Target, a bacterial four-helix bundle protein: MRNFQQLLIWQISHELNLTIYKISSSFPKEEIFGLTAQIRRAATSIPTNIAEGSGRNSDAEMKRFLIISTGSCSEVEYQLILSKDLAYITPAQFLELSEQVTTIRRMIHSFISRLG

Starting nanobody (VHH): EVQLVESGGGLVQPGGSLRLSCAASGFTVSDLSTGWFRQAPGQEREFVALISRSGRRIDYSDSAKGRFTISRDNAKNTVYLQMNSLKPEDTGVYFCAASFSSLWRFNPSLRQYWGQGTQVTVSS

Structure prediction before any mutation:
Amino acid sequence: MRNFQQLLIWQISHELNLTIYKISSSFPKEEIFGLTAQIRRAATSIPTNIAEGSGRNSDAEMKRFLIISTGSCSEVEYQLILSKDLAYITPAQFLELSEQVTTIRRMIHSFISRLG
Amino acid sequence: EVQLVESGGGLVQPGGSLRLSCAASGFTVSDLSTGWFRQAPGQEREFVALISRSGRRIDYSDSAKGRFTISRDNAKNTVYLQMNSLKPEDTGVYFCAASFSSLWRFNPSLRQYWGQGTQVTVSS
Repeated sequence: MRNFQQLLIWQISHELNLTIYKISSSFPKEEIFGLTAQIRRAATSIPTNIAEGSGRNSDAEMKRFLIISTGSCSEVEYQLILSKDLAYITPAQFLELSEQVTTIRRMIHSFISRLG
Repeated sequence: EVQLVESGGGLVQPGGSLRLSCAASGFTVSDLSTGWFRQAPGQEREFVALISRSGRRIDYSDSAKGRFTISRDNAKNTVYLQMNSLKPEDTGVYFCAASFSSLWRFNPSLRQYWGQGTQVTVSS
């Protein structure tokens, strides 16, 4: 069992989630219950599953939840593409946020590899 | 855990040079933006230099521009601050800092990681 607040992968995932909430606040109002809600749910899932796995008593359970977090990274990655293609975010915002998601996924995989 | 350990400080005469080192552990230096801040006695901590995760964006304070150079050695997991043409006004404790985002200035929710600092003294 780990203190998730001390894990770098949680800290950076939480920071991405805060950024997603900020940029999605500028999405069109008709998306409140659509893309806005969906991307916020997916982005929140990343640090949530890290926290869940950290509360477990085994590395096997930790790995299971971290794998779920990587799936949520893929979901956010797609929703960023959609947001760009709908012109809800700029190409520059898309490149920065996509790089952040890719970095987080890579670091989660690295963490998994160290669990044995 | 993220750890940053500064070294290379010391006493130097005006016009001299120092190279500060920031050894990182618990993360790869290319995964976080890294920078240098300094604090003189009785003053608030001030920004000196920043290098982004990719290394493609480098920012300096007005007082550092032209005299200081930030760089990074990924193989040694270390960030450097080369300080040239040092002035008594550069005296202070120099801190290495890291953050996932390079936009530290206006978002207090962003987590920042700090070293313990290394003393730089510029006096005749």

The site lay on the target's helices, spanning Leu8 to Thr19 in one stretch and Glu96 to Met107 in another. It mixed nonpolar side chains, such as Ile12 and Ile104, with charged ones, including Glu15, Glu96, Glu99 and Arg106. Residues are numbered sequentially along each chain, not by an antibody scheme.

All structures here were predicted, and the binding outcomes were computed from them rather than measured. Each variant was built on the running best, initially the starting nanobody.

## Variant 1: Arg53Tyr

Carrying Arg53Tyr, the binder formed a weaker predicted interaction than the running best. In CDR2, Arg53 had made salt bridges with target Glu96 and Glu99. Tyrosine has no positive charge to offer this acidic pair, which may explain why the variant could not be placed reliably on the target.

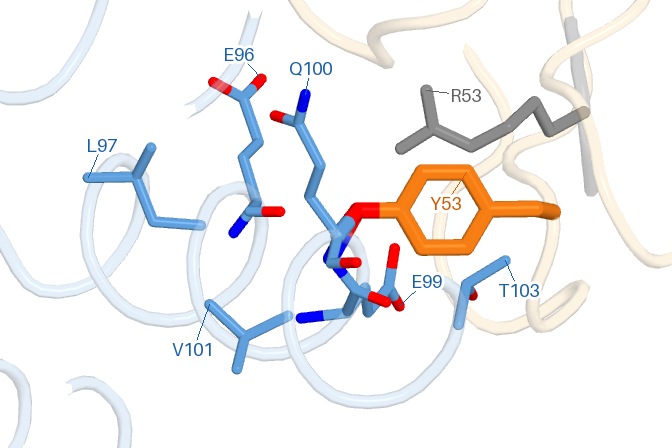
Arg53Tyr near target Glu96, Glu99 and Gln100, with the old side chain gray, the new one orange and target residues blue. Dashes in these pictures mark polar contacts in a single prediction; some don't hold up in repeat predictions, and the text doesn't count them.

## Variant 2: Gln112Ser

Gln112Ser had essentially no effect on predicted binding. Neither glutamine nor serine kept a steady contact with the target from this CDR3 position, so shortening the side chain apparently cost little. The mutation was not kept.

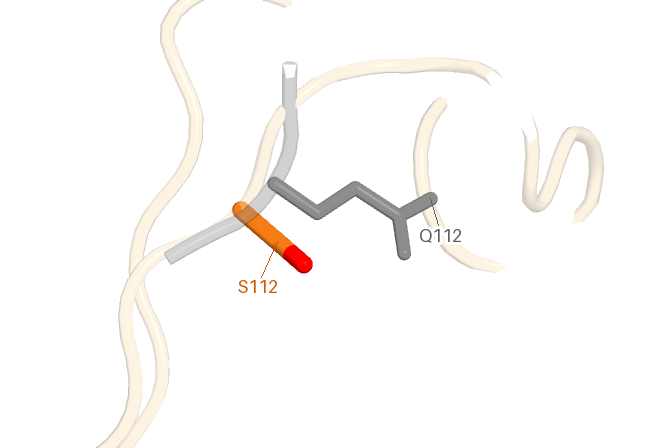
Gln112Ser, with no target residue near enough to draw.

## Variant 3: Asp31Leu

Modelled binding by the Asp31Leu variant trailed that of the running best. Asp31 in CDR1 had formed a salt bridge with target Arg106 and rested against target Met107. Leucine might suit the methionine but cannot pair with the arginine's charge, and the variant's binding geometry was uncertain.

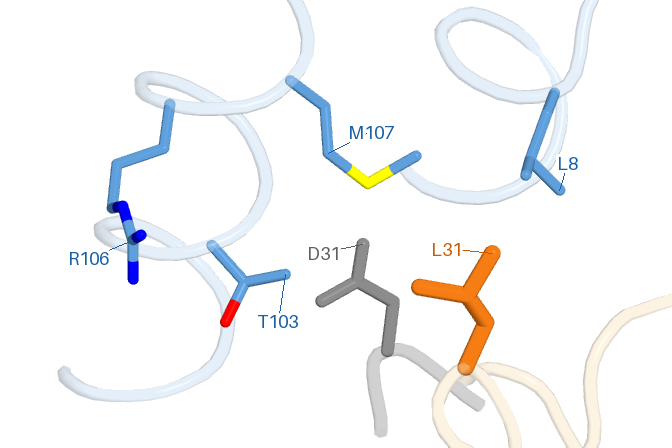
Asp31Leu beside target Thr103, Arg106 and Met107.

## Variant 4: Leu110Val

With Leu110Val, the binder was predicted to hold the target more strongly than the running best did. Leu110 in CDR3 had leaned against target Glu15, whereas the shorter valine only grazed it. Drawing a nonpolar group back from a carboxylate may have helped. This variant became the running best.

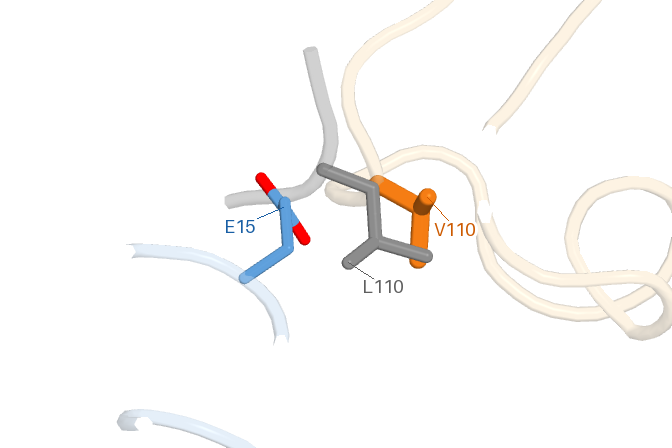
Leu110Val next to target Glu15.

## Variant 5: Asn107Asp

Asn107Asp improved predicted binding. This CDR3 residue made no lasting target contact before or after, so direct contacts did not explain the gain. Longer-range attraction between the new negative charge and target Lys22 was one possibility. Asp107 was carried forward alongside Val110.

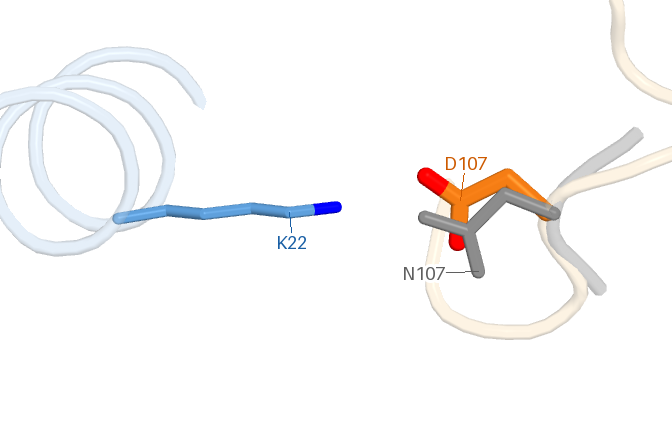
Asn107Asp with target Lys22.

## Variant 6: Leu32Phe, Arg53Tyr and Phe100Ile

Computed binding by the Leu32Phe, Arg53Tyr and Phe100Ile variant fell far behind that of the running best, and no dependable complex emerged. Leu32 in CDR1 had only brushed target Ile12, while Phe100 in CDR3 had nestled among target Ile12, Glu15, Gln100, Thr103 and Ile104. Isoleucine may have filled that space less well than a broad ring. Arg53Tyr had already been unfavorable alone, however, and the three effects could not be separated.

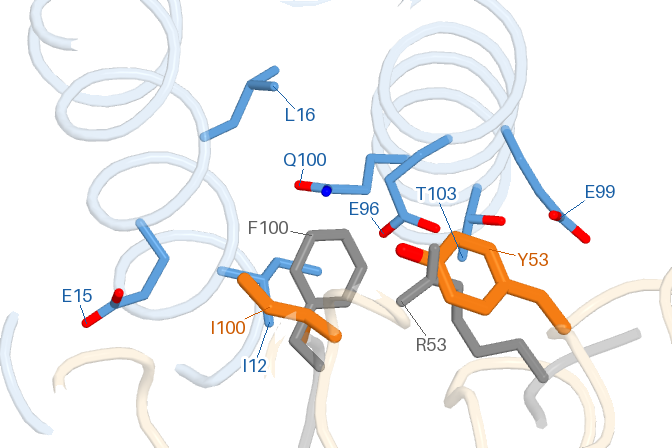
Phe100Ile and Arg53Tyr among target Ile12, Glu15, Glu96, Glu99 and Gln100.

## Variant 7: Arg111Pro

Carrying Arg111Pro, the binder had a far weaker predicted interaction than the running best. Arg111 in CDR3 had lain against target Gln11, and the variant had no well-defined position on the target. Proline removes the long side chain, restricts the backbone and lacks an amide hydrogen, any of which could have mattered.

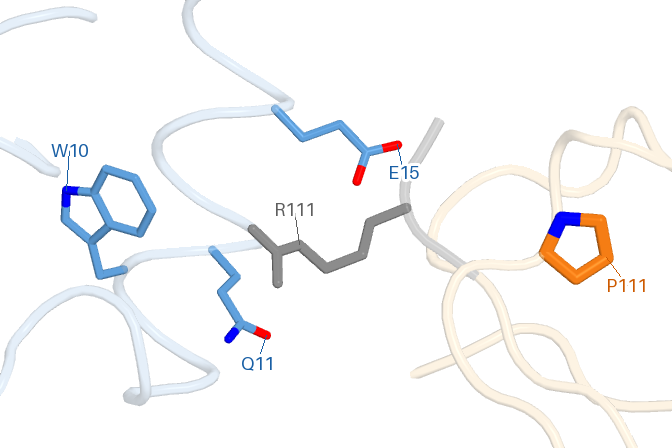
Arg111Pro laid onto the earlier design's pose, near target Trp10, Gln11 and Glu15.

## Variant 8: Arg111Ser

Arg111Ser greatly weakened modelled binding and also left the binder's placement unresolved. Serine has none of proline's backbone restrictions, so the shared result suggested that arginine itself mattered, perhaps through its reach along target Gln11 or its charge near target Glu15.

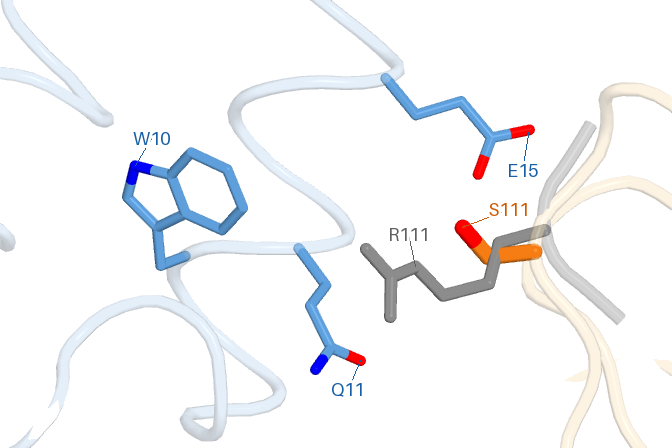
Arg111Ser near target Trp10, Gln11 and Glu15.

## Variant 9: Thr34Ile, Arg53Leu and Ser102Ala

Predicted binding by the Thr34Ile, Arg53Leu and Ser102Ala variant trailed the running best by a wide margin, with no trustworthy arrangement of the two proteins. Leucine could not replace Arg53's salt bridges to target Glu96 and Glu99. Thr34 in CDR1 and Ser102 in CDR3 had lacked steady target contacts, but their mutations might have contributed by altering loop shape.

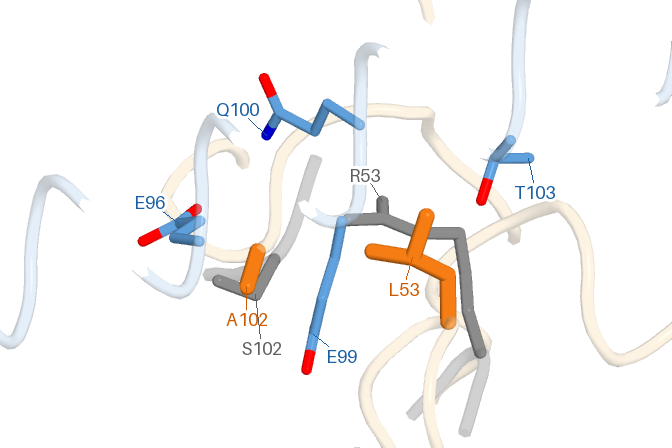
Arg53Leu and Ser102Ala with target Glu96, Glu99, Gln100 and Thr103.

## Variant 10: Asp31Gln, Arg53Met and Arg111Gln

With Asp31Gln, Arg53Met and Arg111Gln, the binder's computed interaction was much weaker than that of the running best. Neutral side chains replaced the charged partners of target Arg106, Glu96, Glu99 and Gln11, and the complex could not be modelled with confidence. The loss agreed with earlier single mutations at these positions, although none could be blamed alone.

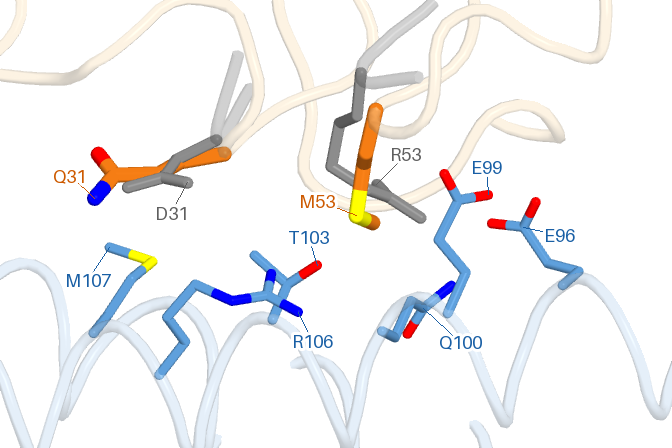
Arg53Met and Asp31Gln with target Glu96, Glu99, Arg106 and Met107.

## Variant 11: Thr34Ile, Ser102Ala and Gln112Lys

Together, Thr34Ile, Ser102Ala and Gln112Lys sharply weakened predicted binding and left the binding mode unclear. None of the original residues had consistently touched the target, so lost contacts offered no explanation. An indirect effect on the loops was possible.

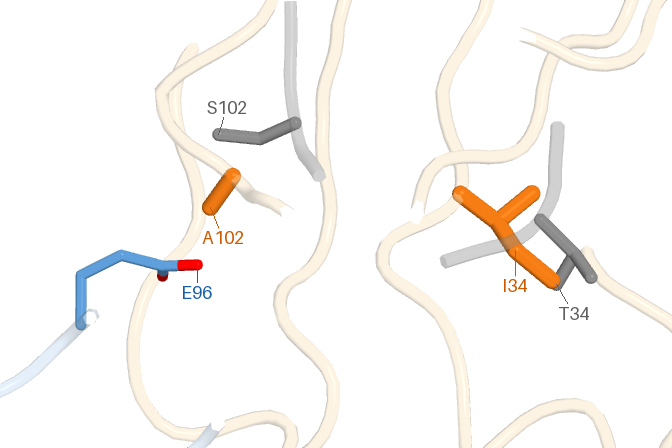
Ser102Ala and Thr34Ile with target Glu96.

## Variant 12: Ser54Asn, Phe100Trp and Tyr113Phe

Binding by the Ser54Asn, Phe100Trp and Tyr113Phe variant was predicted to fall far short of the running best, and no reliable fit was found. Ser54 in CDR2 had only skimmed target Glu99. Tryptophan may have been too bulky for the space between target Ile12 and Ile104, while phenylalanine lacked the hydroxyl of CDR3's Tyr113, a residue that had hydrogen-bonded to target Gln11. Each mutation's share remained unknown.

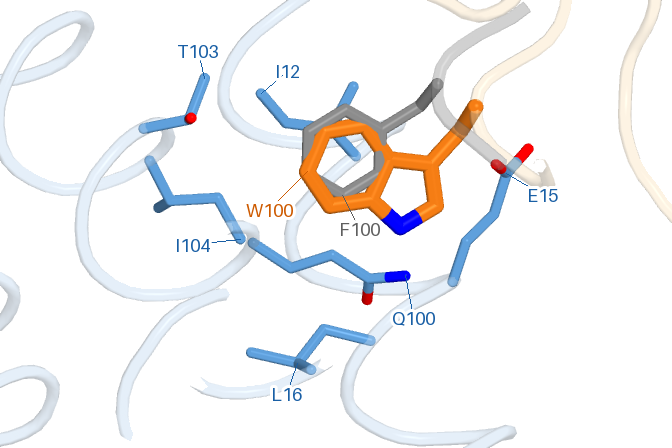
Phe100Trp among target Ile12, Glu15, Gln100, Thr103 and Ile104.

## Variant 13: Arg53Gly

Carrying Arg53Gly, the binder made a weaker modelled interaction than the running best. The salt bridges to target Glu96 and Glu99 disappeared, and glycine made no stable contact in their place. Binder Ser102 gained a backbone hydrogen bond to target Glu96, apparently too little to compensate. As with tyrosine, the lost charge was a likely cause.

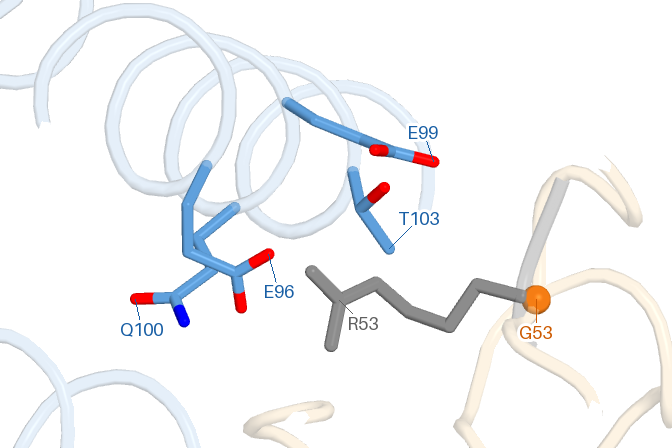
Arg53Gly facing target Glu96, Glu99, Gln100 and Thr103.

## Variant 14: Phe100Gln

Phe100Gln weakened predicted binding. The glutamine still touched target Ile12 and Gln100 and added a hydrogen bond to the Ile12 backbone, while the backbone of binder Ser102 gained one to target Glu96. However, the ring's contacts with target Glu15, Thr103 and Ile104 were gone, suggesting that broad packing was worth more here than the new polar bonds.

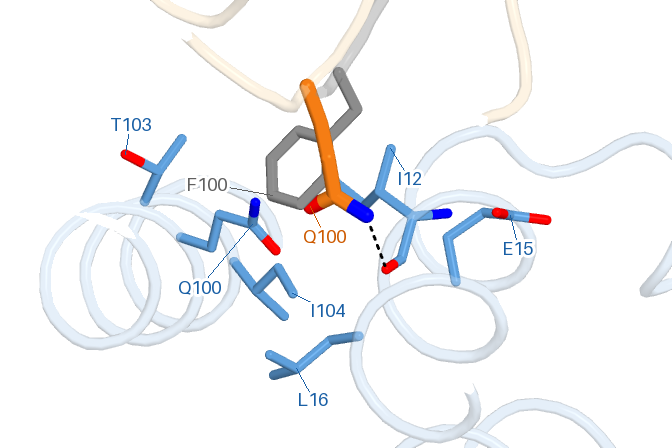
Phe100Gln among target Ile12, Glu15, Gln100, Thr103 and Ile104.

## Variant 15: Ser54Asn, Ser101Asn and Val110Arg

Computed binding by the Ser54Asn, Ser101Asn and Val110Arg variant surpassed that of the running best. Where valine had hardly reached target Glu15, Arg110 lay along it, formed a salt bridge with it and hydrogen-bonded to its backbone. The arginine also contacted target Leu18 and hydrogen-bonded to target Thr19.

Elsewhere in CDR3, Asn101 traded serine's hydrogen bond with target Glu15 for one with Thr19, while Asn54 in CDR2 lost the faint contact with target Glu99. Arginine's length and charge looked well suited to this patch, but no variant isolated its effect. All three mutations were carried forward.

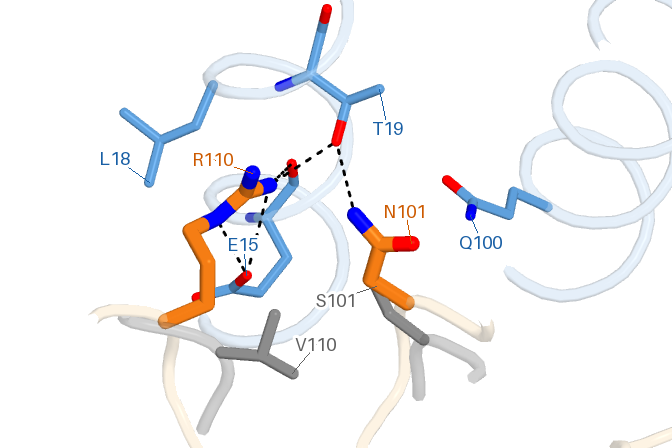
Val110Arg and Ser101Asn with target Glu15, Leu18, Thr19 and Gln100.

## Variant 16: Gly26Ile

With Gly26Ile, the binder's predicted interaction was weaker than that of the running best. Gly26 in CDR1 had made glancing contact with target Leu8, which isoleucine did not maintain. Binder Arg110 also lost its hydrogen bond to the target's Glu15 backbone and its contact with Leu18. A branched residue in place of flexible glycine may have shifted how the binder sat, and the mutation was dropped.

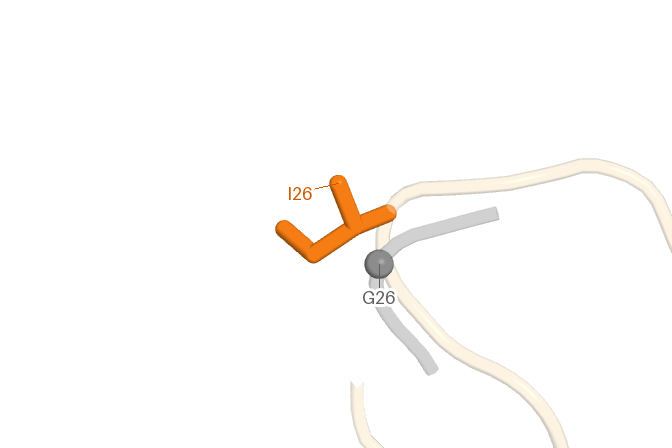
Gly26Ile, with no target residue close enough to show.

## The resulting design

Variant 15 was the best overall, differing from the start by Ser54Asn, Ser101Asn, Asn107Asp and Leu110Arg. Its predicted binding was far better than the starting nanobody's, although confidence in its modelled interface was moderate.

Final sequence: EVQLVESGGGLVQPGGSLRLSCAASGFTVSDLSTGWFRQAPGQEREFVALISRNGRRIDYSDSAKGRFTISRDNAKNTVYLQMNSLKPEDTGVYFCAASFNSLWRFDPSRRQYWGQGTQVTVSS

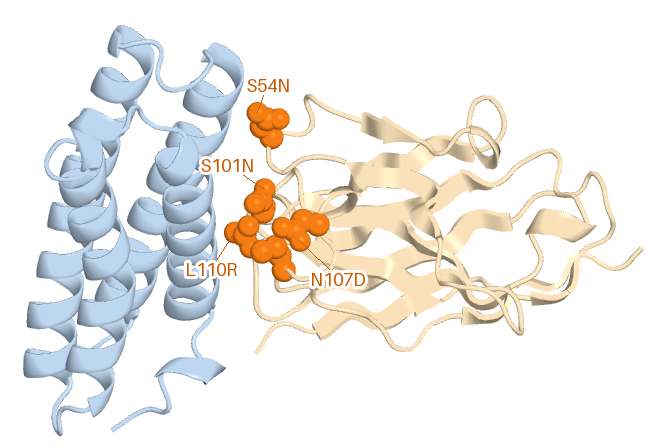
The final complex, with the target pale blue, the binder pale orange and side chains that differ from the start as orange spheres.

The predictions favored an aromatic center flanked by complementary charges. Binder Phe100 fitted among target Ile12, Gln100, Thr103 and Ile104. Acidic Asp31 on the binder paired with target Arg106, and basic Arg53 with target Glu96 and Glu99. Binder Arg111 and Tyr113 engaged target Gln11, with Arg111's backbone also bonding to target Glu15, while framework Val2 rested against target Leu8. Aspartate was preferred to asparagine at binder position 107. The best combination also included a long, positive Arg110 across target Glu15, Leu18 and Thr19, and a polar Asn101 reaching the same threonine.

The predictions argued against neutralizing binder positions 31, 53 or 111, replacing Phe100's ring with a polar side chain, or adding branched bulk at Gly26. They also called for care with residues that made little contact, since mutations there moved computed binding in both directions.